User: The target is bacterial alkyl hydroperoxide reductase C.

Target sequence: MLKPGDAAPGWDLPCVLDGRVTRLRLDQIRSGMIVVFFYPRDFSFICPTEVIGFHKARPAFRQEQASIVGISVDSAESHLHWSHELGGISYPLVADEGGKLARQYGVLDEREQAAMRATFVLDAQRIVVYALASSVNVGRSVSETLRVVRALRSGRLCPADWQPGNEFESAEQKF

Starting minibinder: GSFKERFKALSPEFQEYLRRIYRENTFRMYRLHKSLFRLVQEMKRRGANPEDVRAVERAYIILGFLMMYLRQQ

The predicted pose of the binder on its target:
């Protein structure tokens, strides 16, 4: 699994954005940060709560100069139909058919041939600065991802359980 | 049209029949949907005929939509 400090592998894959099938390269994304989240499959029970959650939170991520990209092994045709039934998703859903990208990120479940629930935050140089993976039965927290993006954007020492508006740790304490 | 519009065009009696079948077979339909997903991935891995892969994937998509729509009361 990729970890903080690793360079994110580049990719050029089909995706669905704004109700259309198109292509997306990692190097086309100009934001300061990128939230890349993997999910097991379309049309499941937990994944729509996550995909809709990131959709609703997208304005807050944009305010932090962070893009969002969702990835599964489903085809662009599957993403197109699913995105439509979810009411339209405002960020790209990438079609990682065959799971090559998930494997490069170290988050492919080889038995299931599907991605794990995993979240990566990439910096401006597309280096991983945050990585999380969880059980298939535990939907990830969109608000925690946003908290992490805000903390990283601050460039400050954020102590345990830091929330925006909380005090920062003093540099004199040396880490 | 959309799958949603197609389902709304069915008679109310047939819609209720489908909802009853879904309620009585929820786990079987879930397992079938998951099996179709796995079959699509395996066919792709083995290099199966692309048209055959598309056919199975469309069945997976249609069943996924049915499950989402029929789950709504």
């Amino acid at each position: 699994m990729l970890k903080p400090g690793d360079a994110a592998p580049g990719w050029d894959l089909p995706c669905v954005l704004d109700g259309r099938v198109t292509r997306l390269r990692l190097d086309q994304i100009r934001s300061g940060m990128i939230v890349v989240f993997f999910y097991p499959r379309d049309f499941s029970f937990i994944c729509p709560t996550e995909v809709i959650g990131f959709h609703k939170a997208r304005p807050a991520f944009r305010q932090e100069q962070a893009s969002i990209v969702g990835i599964s092994v489903d085809s662009a045709e599957s993403h197109l139909h699913w995105s439509h039934e979810l009411g339209g998703i405002s960020y790209p859903l990438v079609a990682d058919e065959g799971g090559k990208l998930a494997r490069q990120y170290g988050v492919l479940d080889e038995r299931e041939q599907a991605a794990m629930r995993a979240t990566f935050v990439l910096d401006a140089q597309r280096i991983v600065v945050y990585a999380l993976a969880s059980s298939v039965n535990v939907g990830r927290s969109v608000s925690e991802t946003l908290r992490v993006v805000r903390a990283l954007r601050s460039g400050r020492l954020c102590p345990a359980d830091w929330q925006p508006g909380n005090e920062f740790e003093s540099a004199e304490q040396k880490f | 049209g959309s799958f949603k519009e197609r389902f709304k065009a069915l008679s109310p009696e047939f819609q209720e029949y489908l909802r009853r079948i879904y309620r009585e077979n929820t786990f079987r339909m879930y397992r079938l949907h998951k099996s179709l997903f796995r079959l699509v991935q395996e066919m792709k891995r083995r290099g199966a005929n692309p048209e055959d892969v598309r056919a199975v994937e469309r069945a997976y998509i249609i069943l996924g939509f049915l499950m989402m729509y029929l789950r709504q009361q």

Model: All structures and binding outcomes here are computed predictions, not experimental measurements.

User: What does H33M+E57L do to the binder? H33 hydrogen-bonds to target R41 and rests on target F43. E57 hydrogen-bonds to target S75, near the target's acidic E77 and E97.

Model: It is predicted to weaken binding, and no reliable bound arrangement emerges. Neither new side chain can make those hydrogen bonds, a plausible cause, though the two mutations cannot be separated. The starting design remains the parent.

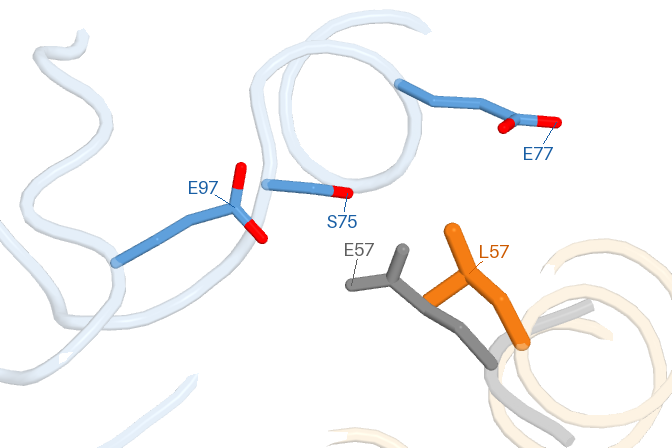
E57L is shown near S75, E77 and E97, with the old side chain gray, the new one orange and target residues blue. Dashes in these pictures mark polar contacts in a single prediction; the description keeps to bonds found in a majority of the models.

User: What about F3M+H33N+Q72R? Of these, only H33 has steady target contacts.

Model: This is a predicted gain and becomes the parent. N33 keeps the hydrogen bond to target R41 while giving up F43. M3 meets target H81, R72 grazes target E85, and binder M68 now reaches target L86. A small polar residue seems sufficient at 33, but no single mutation can take the credit.

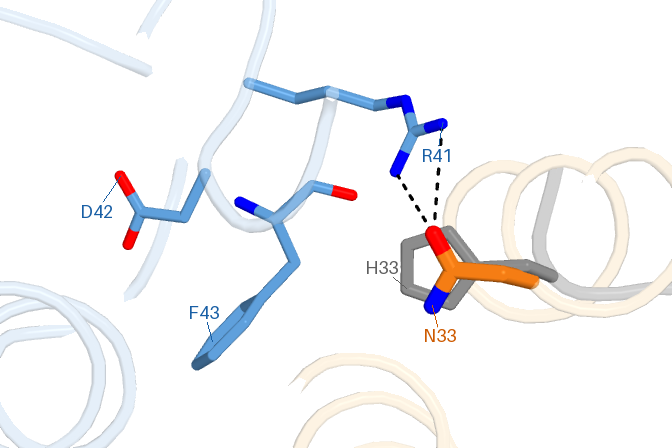
H33N is shown with target R41, D42 and F43.

User: Next is S2P+E57D. S2 has no lasting contact, and E57 still bonds to target S75 between two glutamates.

Model: The predicted effect is positive, so both mutations carry forward. D57 keeps the S75 bond and stays near target E77, but is no longer close to E97. The shorter acid may therefore suffer less repulsion. P2 makes no steady contact, though proline could stabilize the start of the first helix.

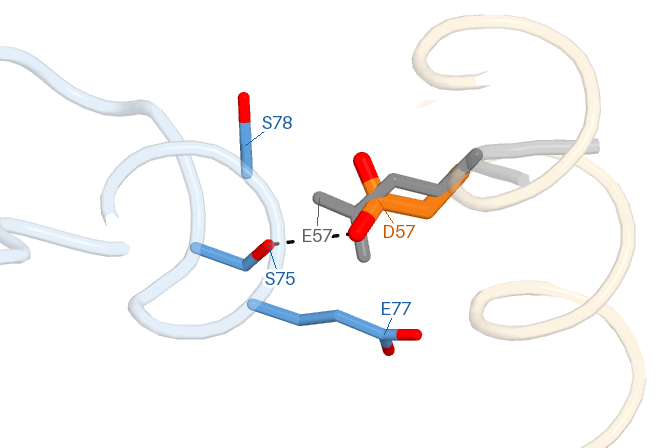
E57D is shown with target S75, E77 and S78.

User: And Y30Q alone? Y30 lies against target F45.

Model: Predicted binding is essentially unchanged, and the parent stays. Q30 also lies against F45, suggesting that this contact does not need an aromatic ring.

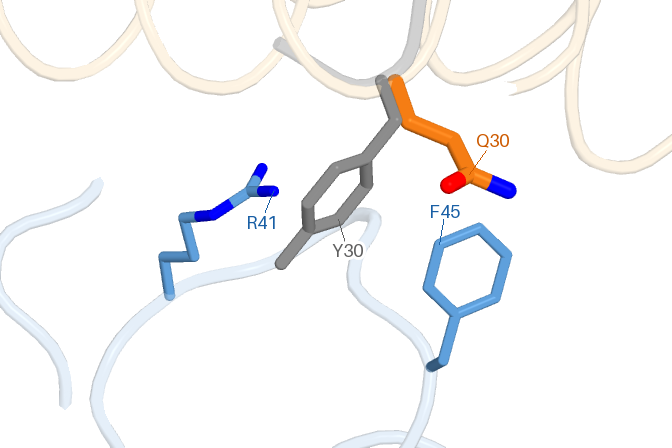
Y30Q is shown with target R41 and F45.

User: How about G1S+Y30Q? G1 only brushes target E85, while Y30 has its F45 contact.

Model: The predicted effect is neutral, so neither is kept. Q30 holds on to F45, and S1 hydrogen-bonds to E85. A bond from a flexible chain end may be worth little, since water competes for it.

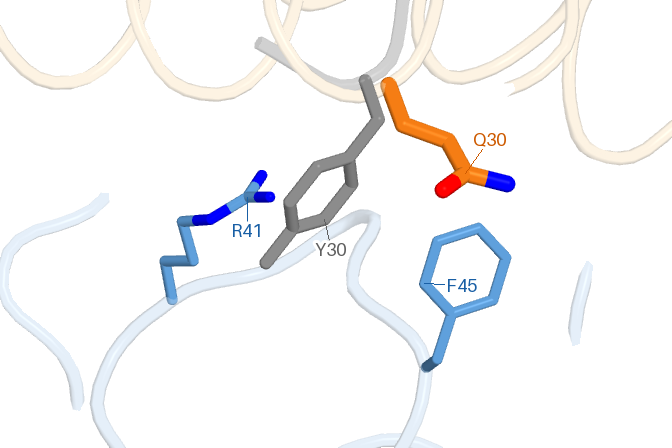
Y30Q, from G1S+Y30Q, is shown beside target R41 and F45.

User: And P12E+Y30Q? P12 has no steady partner on the target, and Y30 again starts on F45.

Model: This pair is expected to help and becomes the parent. Q30 stays on F45, and E12 finds no partner either. Since Y30Q alone is neutral, P12E probably makes the difference. The contacts don't explain why, though an effect on the binder's second helix is possible.

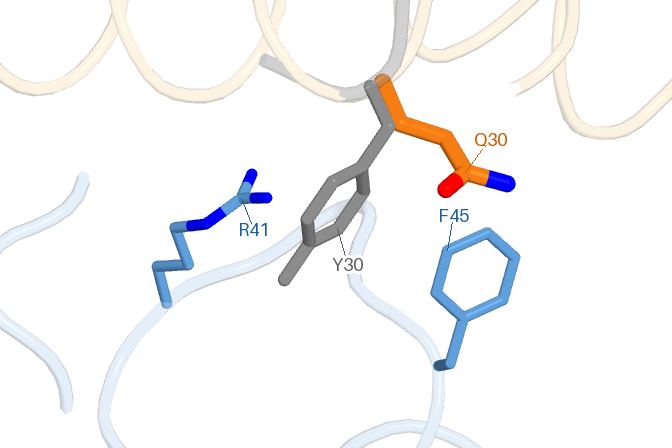
Y30Q, from P12E+Y30Q, is shown beside target R41 and F45.

User: What happens with F65A? F65 sits against target E85.

Model: It is predicted to strengthen binding and joins the parent. A65 still touches E85, while binder P2 gains target H84 and binder M3 leaves target H81. A large hydrophobic ring is a poor match for glutamate, and a methyl group may let the helices settle more comfortably.

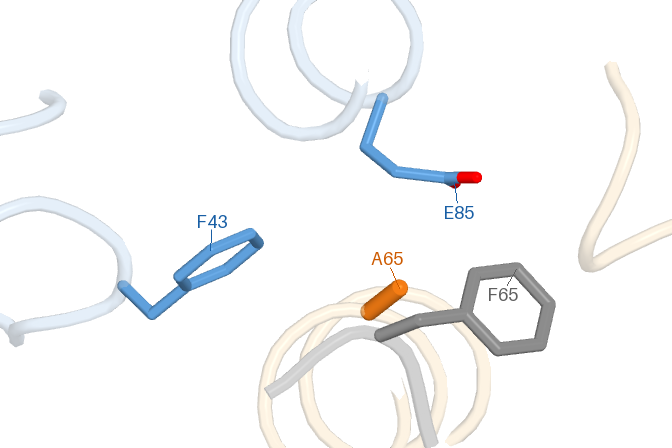
F65A is shown with target F43 and E85.

User: Consider R38K+Q41L+M68F. Binder R38 forms a salt bridge with target E112, binder Q41 touches target V73 and Q113, and M68 nestles among target F43, W82, E85 and L86.

Model: The result is a predicted loss, and the parent stands. K38 and L41 keep the same partners. F68 retains E85 and L86 but trades F43 and W82 for target P48. A rigid ring may fit this hollow less well than flexible methionine, although the other mutations could contribute.

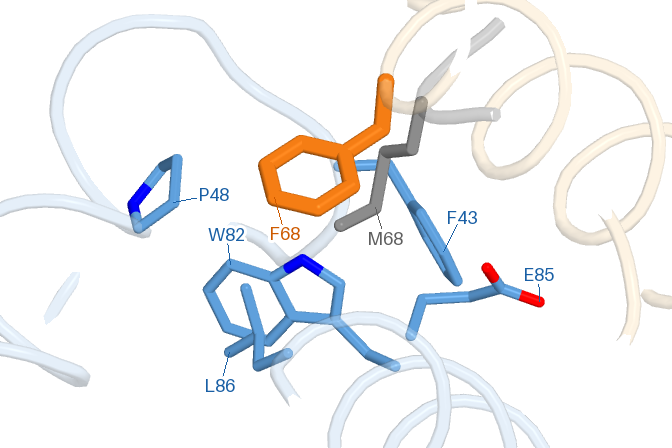
M68F is shown with target F43, P48, W82, E85 and L86.

User: What of F37H+A65G? F37 packs against target R41, V73 and A114, and A65 against target E85.

Model: These are expected to hurt and are dropped. H37 keeps R41 and hydrogen-bonds to target D74, but loses V73 and A114. G65 only skims target F43 and E85. Lost hydrophobic packing could be responsible, as could glycine's tendency to loosen a helix.

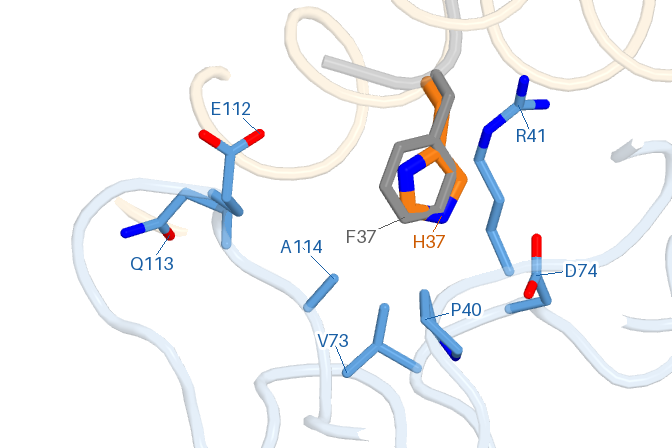
F37H is shown with target P40, R41, V73, D74, E112, Q113 and A114.

User: Then Q30M+K44L+I61K? Q30 touches target F45, binder K44 forms a salt bridge with target E97, and I61 contacts target F43, E77, S78 and H81.

Model: The predicted loss is large, so the parent is retained. M30 stays on F45, but L44 has no steady contact and K61 keeps only F43. Binder D57 loses its bond to target S75, and binder R58 its salt bridge to E77. New contacts form elsewhere, including binder N33 with the F43 backbone. Removing a charge pair while putting a charge into a packed site probably shifts the binder.

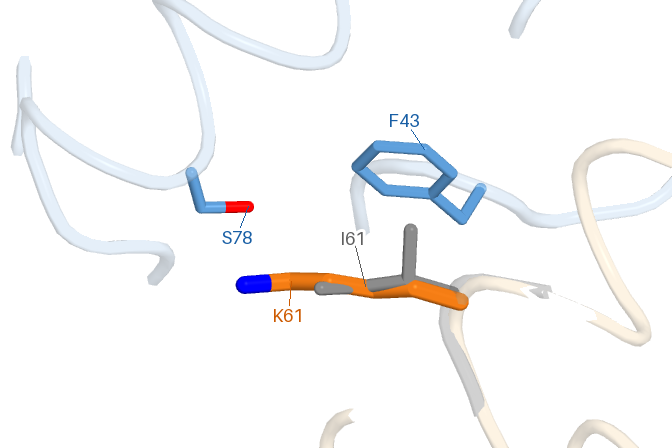
I61K is shown with target F43 and S78, with the old binder laid onto the new pose.

User: How does R58Y+A65N fare? R58 lies along target E77 and forms a salt bridge with it, and A65 touches target E85.

Model: The predicted effect is negative, and neither is kept. Y58 has no steady contact. N65 touches target F43, H81 and E85, while binder M68 slips from target W82, E85 and L86 toward P48. Binder F27 gains target F45, and Q30 bonds to target R41. These additions apparently cannot offset the lost salt bridge and disturbed methionine.

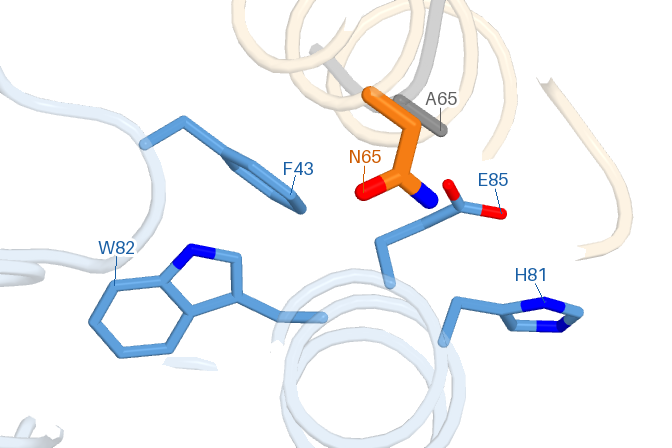
A65N is shown with target F43, H81, W82 and E85.

User: And G1S+I62M? G1 now grazes target H84, and I62 has no regular target contact.

Model: Predicted binding stays about level, as does the choice of parent. S1 hydrogen-bonds to target E85, and M62 remains unengaged. The F27 and Q30 contacts with target F45 and R41 appear here too, so they seem to add little.

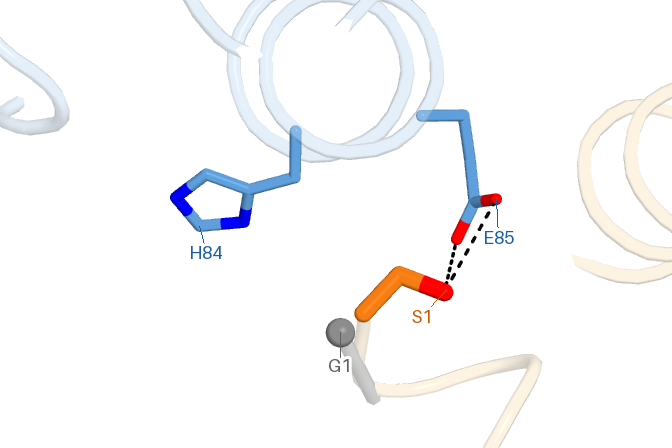
G1S is shown with target H84 and E85.

User: What about P2T+D57Q? P2 rests on target H84, and D57 bonds to target S75 near E77.

Model: This variant is predicted to weaken binding and is set aside. T2 keeps H84, but Q57 only brushes target S75 and E97, and binder M68 loses target L86. Binder F27 reaches target F45, and Q30 bonds to target R41 and the F43 backbone. The S75 bond may matter more than relief from charge repulsion, though losing proline could also count.

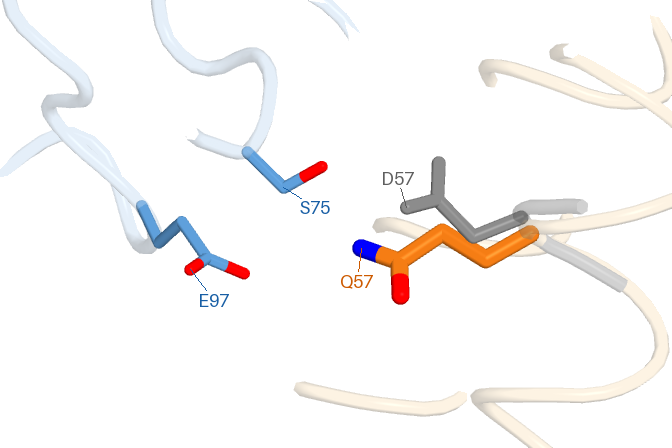
D57Q is shown with target S75 and E97.

User: And M3G+M68F+R71K? M3 lightly touches target E85, M68 contacts target F43, W82, E85 and L86, and R71 lies on target F45.

Model: It is expected to hurt, leaving the parent in place. G3 loses contact, K71 hardly reaches F45, and binder P2 leaves target H84. F68 adds target S44 and P48 but again loses W82. That recurring loss suggests methionine fits better, although M68F never appears alone.

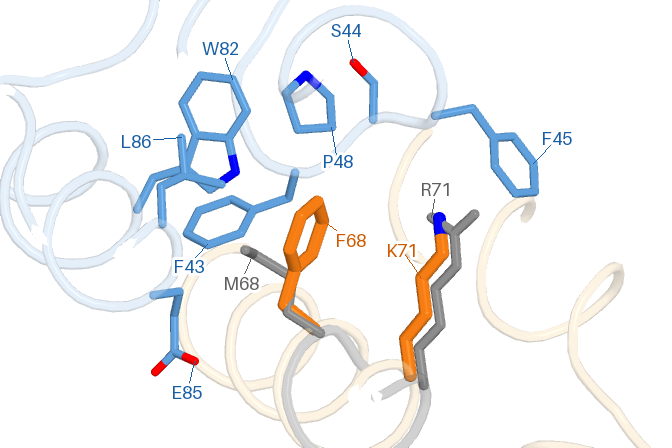
M68F and R71K are shown with target F43, S44, F45, P48, W82, E85 and L86.

User: What does G1S do by itself, given G1's faint contact with target H84?

Model: There is no appreciable predicted change, and it is not kept. S1 again bonds to target E85, and binder F27 meets target F45. This supports the idea that the terminal hydrogen bond contributes little.

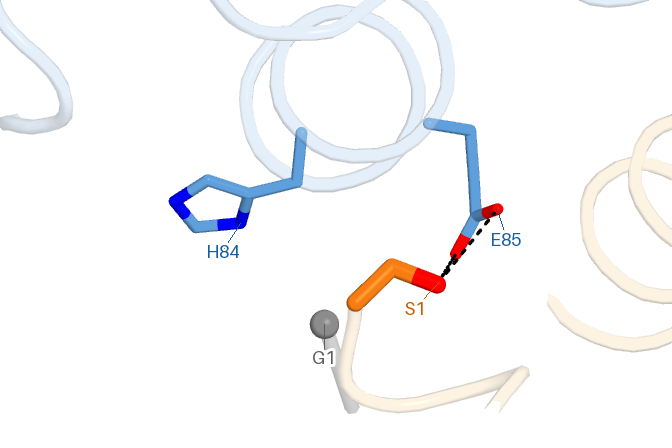
G1S alone is shown with target H84 and E85.

User: And F37E+R45L? F37 packs against target R41, V73 and A114, while binder R45 just reaches target Q113.

Model: The predicted effect is strongly negative, with no trustworthy bound structure, so both are rejected. F37E is the likelier cause, since it puts a charge against a partly hydrophobic patch near the target's acidic D74 and E112. R45L may contribute too.

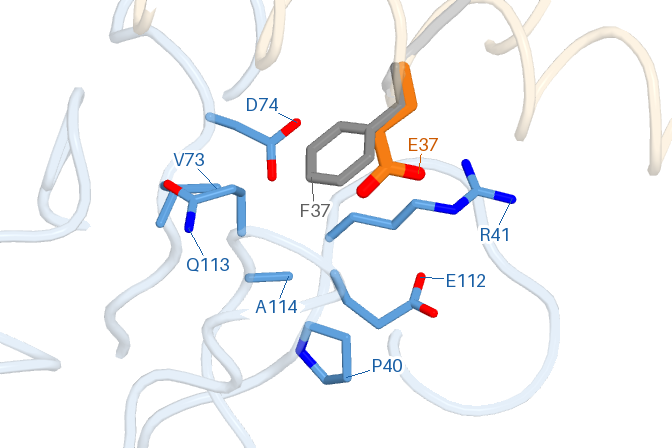
F37E is shown with target P40, R41, V73, D74, E112, Q113 and A114, with the variant laid onto the earlier design's pose.

User: Which design comes out best, and what does this target want?

Model: The best carries S2P+F3M+P12E+Y30Q+H33N+E57D+F65A+Q72R. It is predicted to bind far better than the start, with a confidently modelled interface.

Its sequence: GPMKERFKALSEEFQEYLRRIYRENTFRMQRLNKSLFRLVQEMKRRGANPEDVRAVDRAYIILGALMMYLRRQ

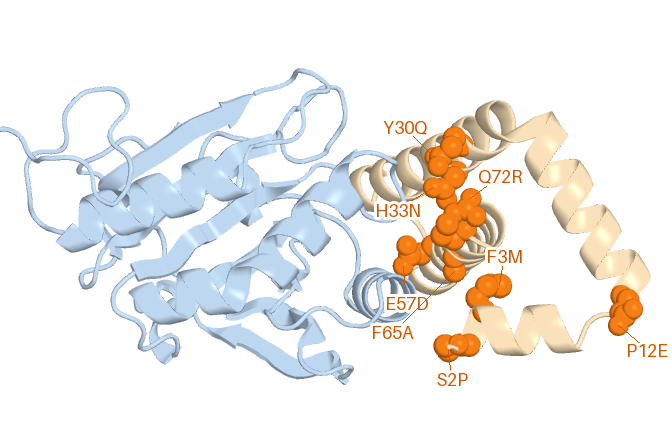
The whole final complex shows the target in pale blue and the binder in pale orange, with side chains that differ from the start as orange spheres.

The predictions favor hydrophobic anchors on the binder's second and third helices: F37 against target R41, V73 and A114, I61 against target F43 and H81, and flexible M68 reaching target W82 and L86. Binder Y60 also packs on F43 and hydrogen-bonds to target D74 and the D42 backbone, though it is never varied.

Around these, they favor short hydrogen-bonding side chains, with N33 facing target R41 and D57 facing target S75. Positive residues match the target's acids: binder R38 with E112, K44 with E97, and R58 with E77. Binder Q30 and R71 lie against target F45, and position 65 does best with a small alanine.

They disfavor polar or charged replacements at 37 and 61, rings at 65 and 68, and losing the hydrogen bonds or salt bridges. Most of these warnings come from combined mutations, so each is tentative. An extra hydrogen bond at the binder's N-terminus brings no predicted benefit.